Side-chain replacements in a minibinder against an AbiEii/AbiGii toxin family protein

The target is a nucleotidyl transferase of the AbiEii/AbiGii toxin family, from Pseudomonadota.

Target sequence: MSSNFALKIHALLCRPYLKGRDWYDFNWYVKHRVQPNLPHLQAALLQLGPWKNERITVDMDWLRHAMMEKIASVDWNEAAMDVERFLKPAEQQSLRLWRERFFESKVESLMRRG

Starting binder sequence: QVLSKEEYLEILRENGHNLPPRSRRFLLRFIENRRVISFTREQFIRWIRYNALYNSGYAYEEEDALQ

Backbone model:
């Protein structure tokens, strides 16, 4: 699971369009206390995206900064609408929580468990 | 070095010739609605190029399968 979470984080940081499913899955990984495989994430970032071939050290502090910056850029109403049709009614209730502060708290939860 | 909104728009114009409409619209909105952008010029160019090369909707659906 830790490598799958790293791949999801790569998608969140590097995908050049909004995909609400990515943020729904991120919340699932944090809820289930999955820690991302940071060496795998670093390797993916070096191969694909804006950090390709750069000398970056991907640790939890780097990840916190990158995620907080990304969260500030997202239109959370649009993100919730994008994923809503793919969720069961019970799952859709969580979308009411979707806003910048909600996802910031999820990043903080991730950092506390690392 | 922090770039201005105008500088990001110029980079997109200069490097975004082959972008699909979906990615161009996203990047324009990203620049216009930004609260924080810390990409260097080189990082932003690479992001545009990544989008141009891997930017069928199909390519992004396969990210979960490739890694």
């Amino acid at each position: 699971m830790s490598s799958n979470f790293a791949l999801k984080i790569h998608a969140l940081l590097c995908r050049p369009y909004l995909k609400g499913r990515d943020w729904y899955d991120f919340n699932w990984y944090v809820k289930h206390r999955v820690q991302p495989n940071l060496p795998h994430l670093q390797a993916a970032l070096l191969q694909l995206g804006p950090w390709k071939n750069e000398r970056i050290t991907v640790d939890m502090d780097w990840l916190r900064h990158a995620m907080m910056e990304k969260i500030a850029s997202v239109d959370w109403n649009e993100a919730a609408m994008d994923v809503e049709r793919f969720l069961k009614p019970a799952e859709q209730q969580s979308l009411r929580l979707w806003r910048e502060r909600f996802f910031e708290s999820k990043v903080e939860s991730l950092m506390r468990r690392g | 070095q922090v770039l201005s909104k105008e500088e990001y728009l110029e980079i997109l114009r200069e490097n975004g010739h082959n972008l699909p409409p979906r990615s161009r619209r996203f990047l324009l909105r990203f620049i216009e609605n930004r609260r924080v952008i810390s990409f260097t010029r080189e990082q932003f160019i690479r992001w545009i190029r990544y989008n141009a090369l891997y930017n069928s909707g199909y390519a992004y659906e396969e990210e979960d399968a490739l890694q």

All structures and binding outcomes here come from computation, and none has been measured.

Trial 1 makes R46L+Y54Q+Y60F+E63K in helices 3 and 4 of the binder and the loop between them. The parent, at this point the starting design, has no reliably modelled position on the target, so the old residues have no known partners. Computed binding goes down. The variant has no clear placement either, leaving no contacts to explain the drop.

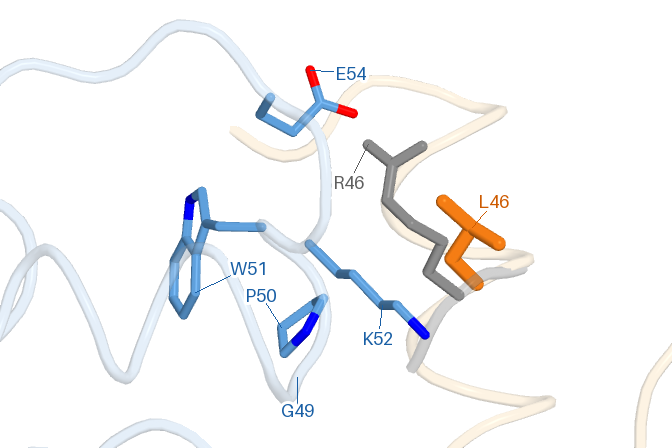
Binder replacement R46L near target P50, K52 and E54, with the old side chain in gray, the new one in orange and target residues in blue. Throughout, dashed lines are the polar contacts of just the one model drawn; a bond that most other predictions lack is treated as absent in the text.

Trial 2 applies R22Q+S23A+F26Y to helix 2, along with I37M in the following loop, again with no known contacts for the old residues. The modelled interaction gets stronger, and this variant becomes the parent. Binder Y26 lies against target P16, Y17 and L18 and hydrogen bonds to K70, while binder M37 rests on target E69 and K70. The new A23 only grazes target P16, and Q22 has no lasting partner. Ring and methionine packing plausibly anchor the binder, though the four replacements share the credit.

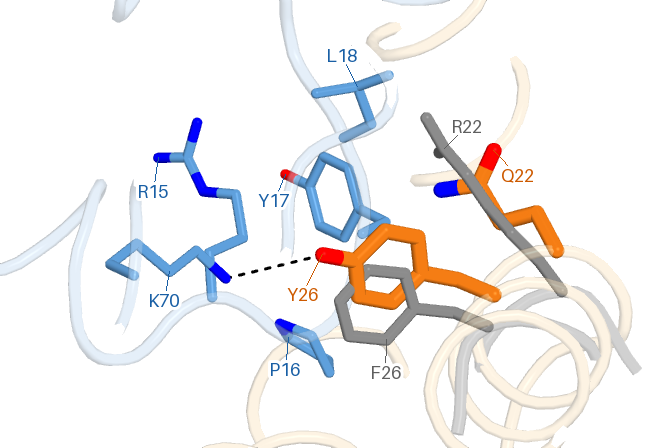
Binder replacements F26Y and R22Q beside target P16, Y17, L18 and K70.

Trial 3 is R46M+A65D. Binder R46, in helix 3, hydrogen bonds to the backbone of target P50 and forms a salt bridge with E54, whereas A65 in helix 4 has no regular contact. The result is a large predicted loss. The binder no longer settles in a definite place. Methionine is long and flexible like arginine but can make neither polar interaction, a likely cause, although D65 may contribute.

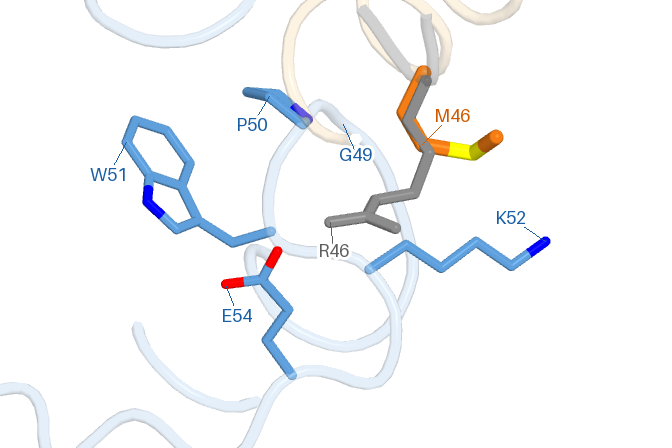
Binder replacement R46M, laid onto the parent's pose, near target P50, K52 and E54.

Trial 4 combines Y26A+F30E+R46Y+D64W. Binder Y26 covers target P16 to L18, F30 leans on target S73, R46 holds target P50 and E54, and D64 brushes target K19. The set is computed to be highly unfavorable. No dependable complex emerges. Helix 2 gives up two aromatic rings while helix 3 loses its salt bridge, so several supports probably go at once.

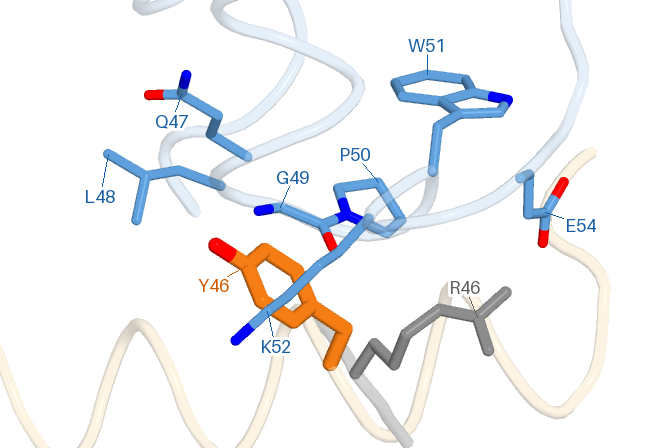
Binder replacement R46Y, laid onto the parent's pose, by target Q47 to K52 and E54.

Trial 5 pairs R46M+Y50F in helix 3. One turn from binder R46 and its bonds to target P50 and E54, binder Y50 nestles against target C14, L48 and G49. Computed binding falls sharply, and the placement becomes uncertain. Phenylalanine keeps the ring and drops only the hydroxyl. Because R46M also appears in trial 3, it is the stronger suspect, and this trial says little about Y50F itself.

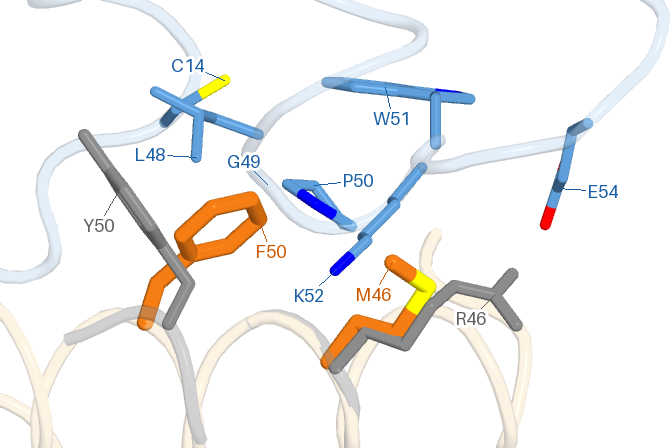
Binder replacements Y50F and R46M, laid onto the parent's pose, near target C14, L48, G49, P50 and E54.

Trial 6 introduces Y26N+F39V+N51D+D64E. Binder Y26 sits on target P16 to L18, and the loop residue F39 on target P50 and W51. In helix 3, binder N51 touches target P16 and hydrogen bonds to the C14 backbone, while D64 just reaches target K19. The modelled interaction gets much weaker, with no trustworthy pose. Shrinking two rings probably costs packing, and aspartate cannot donate a hydrogen bond as asparagine does.

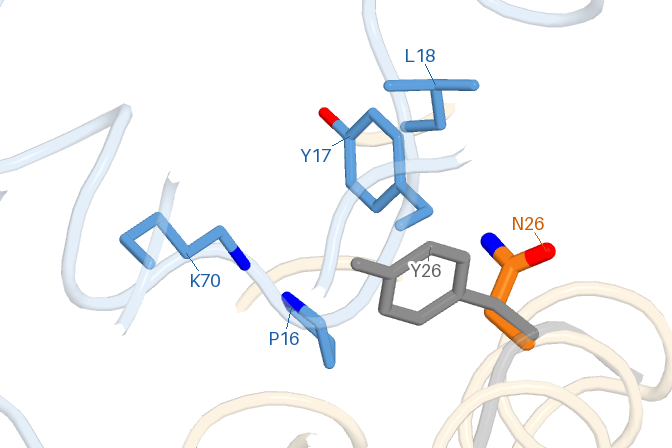
Binder replacement Y26N, laid onto the parent's pose, beside target P16, Y17, L18 and K70.

Trial 7 alters the loop after helix 2 with R35H+F39L. Binder R35 touches target A72 and pairs with E100, and binder F39 lies against target P50 and W51. This pair is predicted to impair binding. The model cannot place the variant with confidence. Histidine is shorter than arginine and mostly uncharged, and leucine lacks a flat face to offer proline and tryptophan, so either could be responsible.

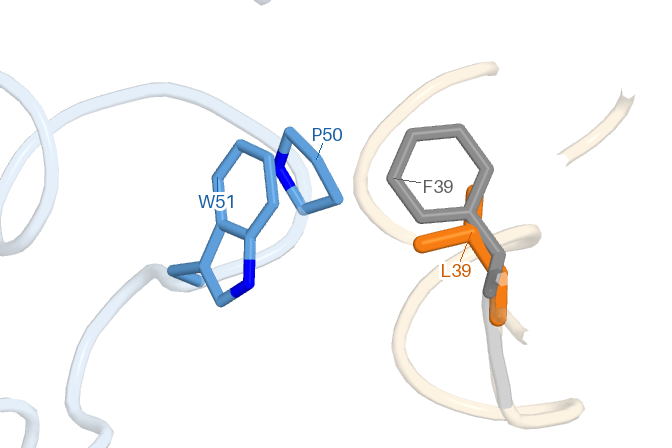
Binder replacement F39L next to target P50 and W51.

Trial 8 makes the single replacement R46N, at the binder residue that bonds to the target's P50 backbone and E54 side chain. Computed binding is essentially unchanged, and the parent stays. The salt bridge goes, but N46 hydrogen bonds to the backbone of both target P50 and K52. As the pose shifts, binder Y54 gains a hydrogen bond to target Y17, while binder W47 leaves target C14 and binder Y60 leaves target Y17. Position 46 seems to need a hydrogen-bond donor that fits this target loop more than it needs a charge.

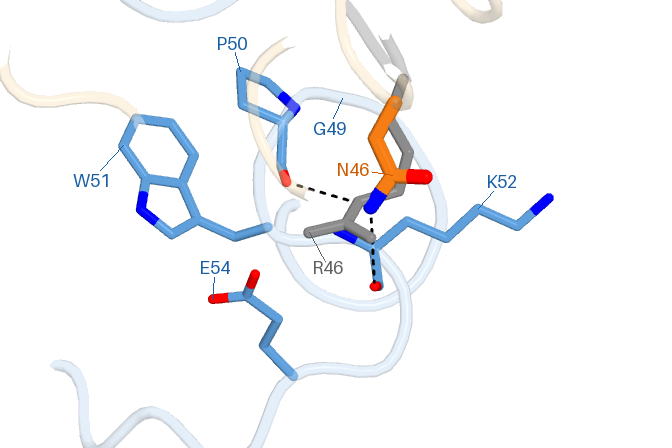
Binder replacement R46N near target P50, K52 and E54.

Trial 9 is Q22M+Y50H. Binder Q22 has no persistent contact, while Y50 fits against target C14, L48 and G49. The replacements are predicted to impair binding severely, and the binder loses its defined position. Histidine's smaller, more polar ring probably suits this largely nonpolar patch poorly, though an effect of M22 cannot be excluded.

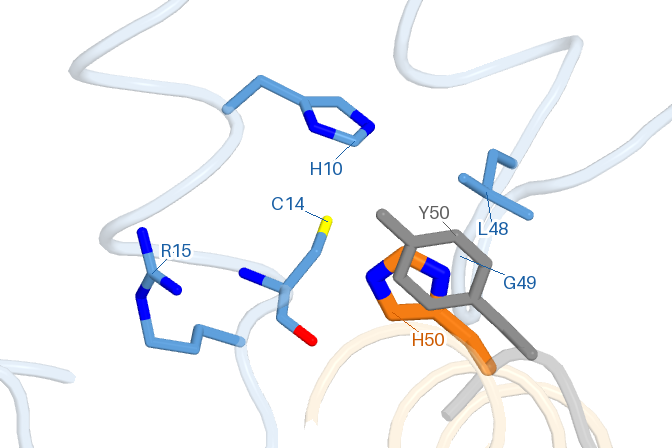
Binder replacement Y50H among target H10, C14, R15, L48 and G49.

Trial 10 makes R46Y+N55P. Binder R46 engages target P50 and E54, and N55, in the loop after helix 3, skims target P16 and Y17. A large predicted loss follows, with no reliable placement. Tyrosine's rigid ring may be unable to bring its hydroxyl to the backbone that arginine and asparagine both reach. Proline could also distort the binder's loop.

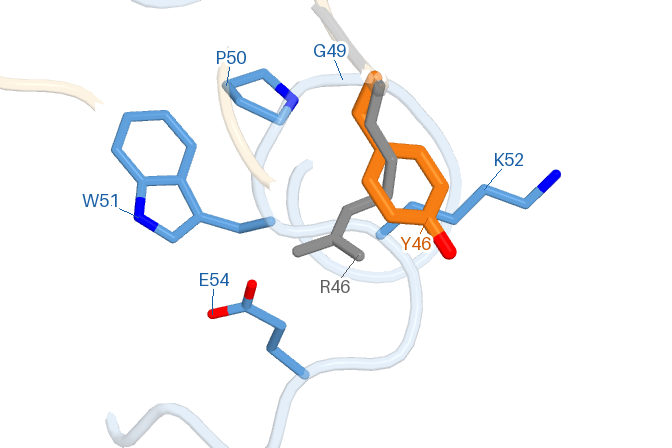
Binder replacement R46Y, laid onto the parent's pose, near target P50, K52 and E54.

Trial 11 brings in Y26R+Y54R. Binder Y26 covers target P16 to L18 and bonds to K70, whereas the loop residue Y54 has no consistent partner in this parent. Computed binding goes far down, and the pose is unresolved. Both replacements trade a ring for a positive charge, which is probably unwelcome on a face that includes target R15, K19 and K70.

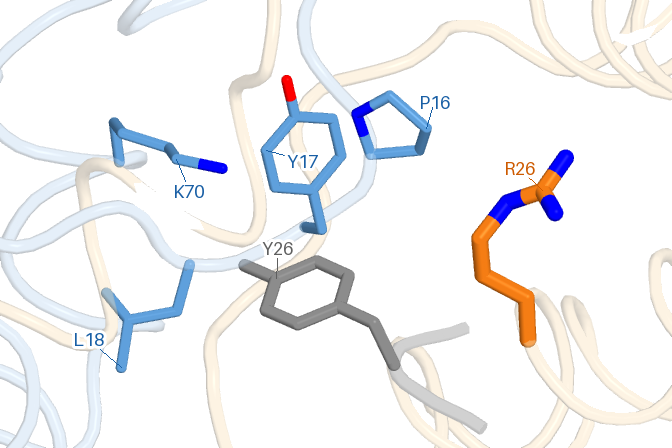
Binder replacement Y26R, laid onto the parent's pose, beside target P16, Y17, L18 and K70.

Trial 12 tests Y26K+M37T. Both old binder residues meet target K70, with Y26 also lying on target P16 to L18 and M37 on target E69. The pair is computed to be strongly unfavorable. No firm complex is modelled. Lysine would put like charge near target K70, and threonine probably lacks methionine's reach, but the two effects cannot be separated.

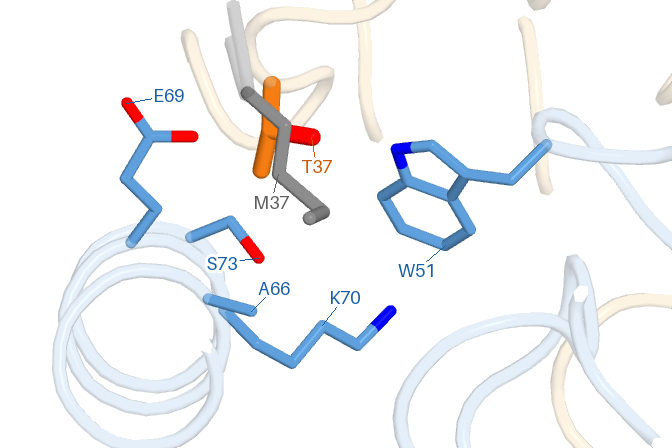
Binder replacement M37T, laid onto the parent's pose, by target W51, A66, E69, K70 and S73.

Trial 13 makes N51A alone. Binder N51 hydrogen bonds to the backbone of target C14 and touches P16. Computed binding goes up, and the variant is the new parent. A51 keeps the P16 contact without the hydrogen bond. Binder Y50 now reaches target P16, binder E62 meets target L48, and binder L66 meets target L7. Meanwhile binder L27 and W47 leave target P16, and W47 also leaves C14. A small, helix-favoring side chain may let helix 3 sit more comfortably against the proline, outweighing the lost bond.

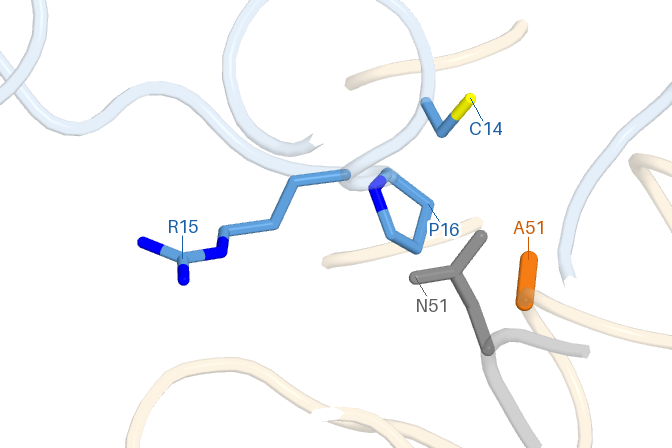
Binder replacement N51A against target C14, R15 and P16.

Trial 14 applies S56W+Y60F+A65Y+L66F to helix 4 and the loop before it. Binder S56 touches target Y17, Y60 has no stable contact, A65 grazes target Q47, and L66 sits among target L7, H10, A44, Q47 and L48. The modelled interaction stays about as strong, so the parent is retained. Binder W56 covers target P16 and Y17, and F60 also reaches Y17, but Y65 and F66 find no steady partners. Binder Y50 loses target P16, and binder E62 loses target L48. The gains and losses may simply cancel.

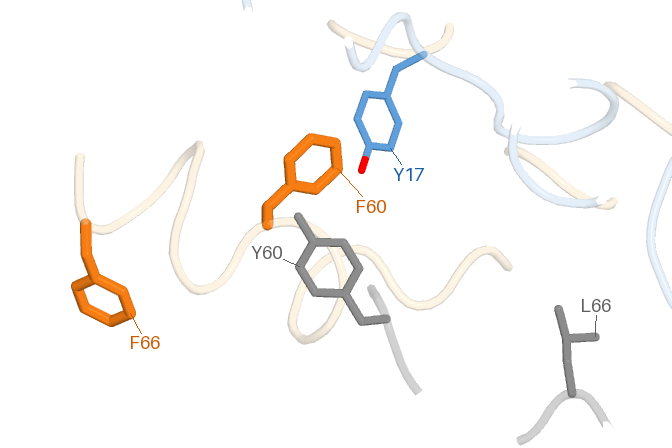
Binder replacements L66F and Y60F with target Y17, the old binder laid onto the new pose.

Trial 15 is F30I+E61D. Binder F30 in helix 2 leans on target S73, and E61 in helix 4 has no regular contact. The result is a predicted gain, and both replacements are carried forward. Neither new residue holds on to the target. Instead, binder R35 bonds to the backbone of target V74 and touches D75, and binder W47 returns to target P16. Binder Y26 loses its bond to target K70, and binder E62 no longer meets target L48. The benefit looks indirect, and the contacts do not show which replacement supplies it.

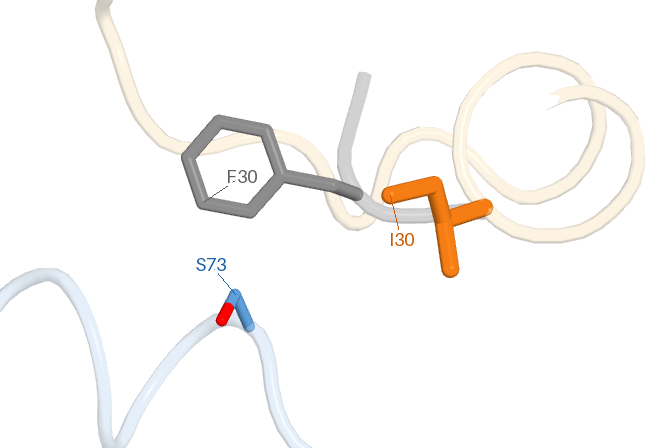
Binder replacement F30I near target S73.

Trial 16 makes Y26W+D61N. Binder Y26 rests on target P16, Y17 and L18, while D61 has no lasting partner. Computed binding holds level, and the parent stays. Binder W26 keeps target P16 and Y17 but not L18, and N61 makes no steady contact. Farther off, binder R46 loses its bond to the target K52 backbone and its packing against E54. Position 26 apparently accepts another large ring without profiting from the extra size.

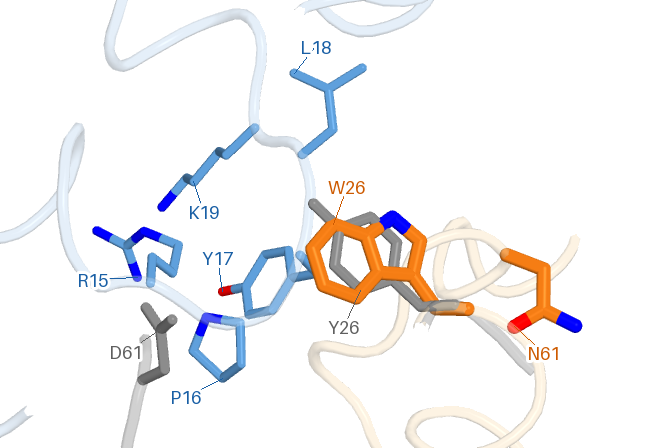
Binder replacements Y26W and D61N with target R15 to K19.

Trial 17 removes one hydroxyl with Y54F. In this parent, binder Y54 hydrogen bonds to target R15 and lies along R15, P16 and Y17. The replacement is computed to be neutral and is not kept. F54 loses target R15 but stays against P16 and Y17, which suggests that the hydrogen bond adds little beyond the ring's packing.

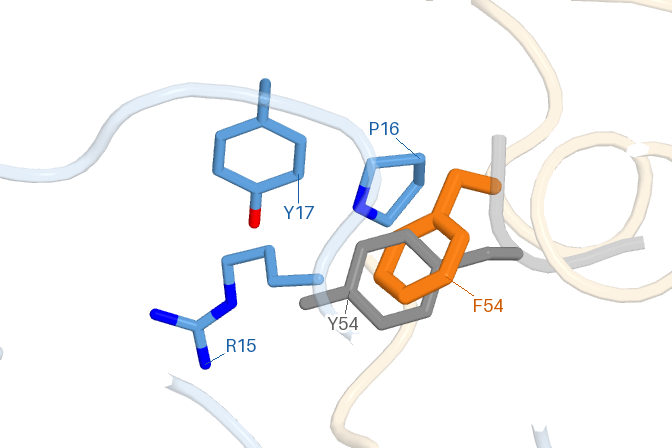
Binder replacement Y54F beside target R15, P16 and Y17.

Trial 18 places E42R+R46N one turn apart in helix 3. Binder E42 has no consistent contact, while R46 bonds to the backbone of target P50 and K52 and forms a salt bridge with E54. The pair is predicted to improve binding and becomes the parent. Binder N46 keeps both backbone bonds, and R42 takes over the bridge to target E54 while adding a bond to the N53 backbone. The two seem to divide the work of one arginine and extend its reach. R46N alone is neutral in trial 8, which points toward E42R, but that replacement is never tested by itself.

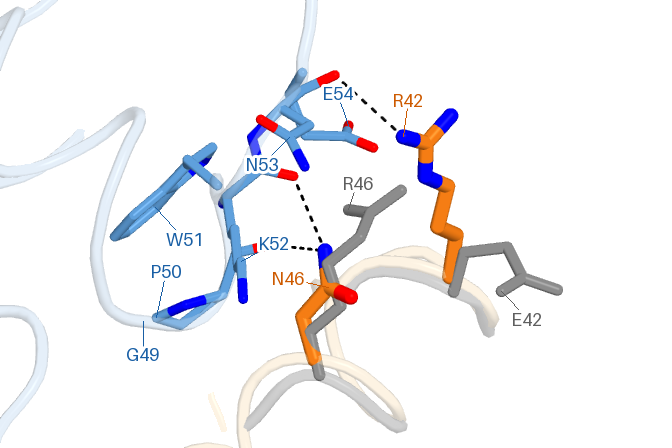
Binder replacements R46N and E42R along target G49 to E54.

Trial 19 combines Y26L+R42K+D64E+A65E. Binder Y26 lies on target P16 and Y17, R42 bonds to target N53 and E54, D64 has no steady partner, and A65 brushes target F86. The modelled interaction gets weaker. Binder L26 still meets target P16 and Y17, and K42 keeps the bridge to target E54 but loses the N53 bond. Binder E64 pairs with target R15 and K19 yet comes close to the like-charged D22, and E65 has no regular contact. The pose shifts, with binder R35 leaving target S73 and gaining a salt bridge to D75. The lost bond, the missing ring and the repulsion could each outweigh the new ion pairs.

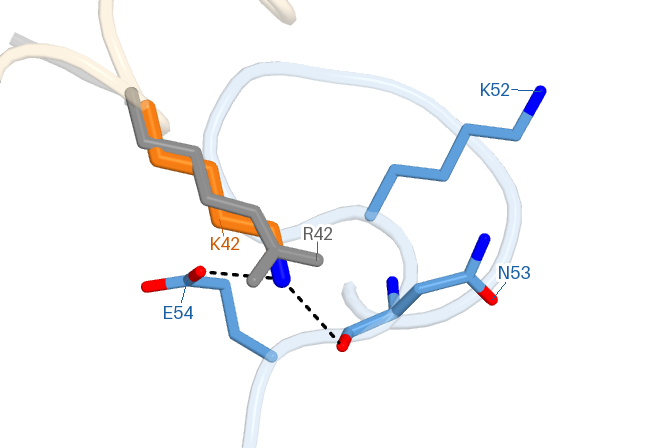
Binder replacement R42K near target K52, N53 and E54.

The best design overall comes from trial 18 and carries R22Q+S23A+F26Y+F30I+I37M+E42R+R46N+N51A+E61D. Its computed binding is far stronger than that of the starting design, and its interface is modelled with confidence.

Final binder sequence: QVLSKEEYLEILRENGHNLPPQARRYLLRIIENRRVMSFTRRQFINWIRYAALYNSGYAYDEEDALQ

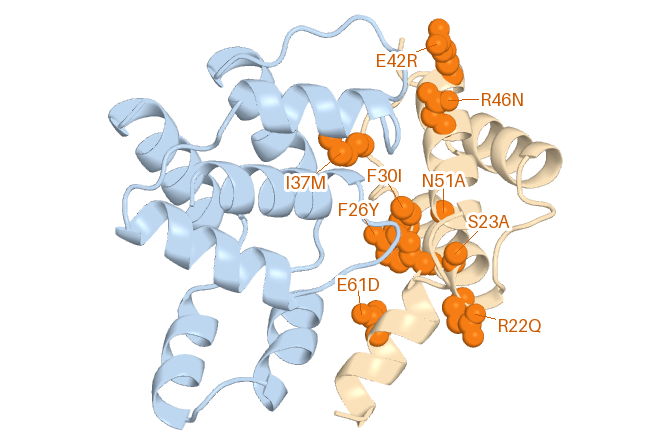
The whole final complex, with the target in pale blue, the binder in pale orange and the side chains that differ from the start as orange spheres.

The predictions favor nonpolar packing around target P16 and Y17. The binder supplies it with a large ring at 26 (tyrosine or tryptophan), a ring at 54 (tyrosine or phenylalanine), a small alanine at 51, and W47, which also bonds to the target C14 backbone. Beside these, binder Y50 covers target C14, L48 and G49, binder F39 meets target P50 and W51, and the long, flexible binder M37 spans target W51, A66, E69 and K70.

Along target P50 to E54, the predictions favor polar side chains on helix 3: asparagine or arginine at 46 to bond to the backbone, and, with N46, arginine at 42 to reach target N53 and E54. Binder Q43 also bonds to target E54. Further modelled ties join binder S38 to target E69, binder R35 to target S73 through D75, and binder R29 to target E78, though none is tested alone.

The predictions argue against small polar, charged or alanine side chains at binder position 26, methionine or tyrosine at 46, and smaller residues at 37, 39 or 50. These warnings come from combined replacements, so they are firmest where the pattern repeats, at 26 and 46. Adding aromatic bulk or charge pairs around helix 4 brings no predicted gain in the combinations tried.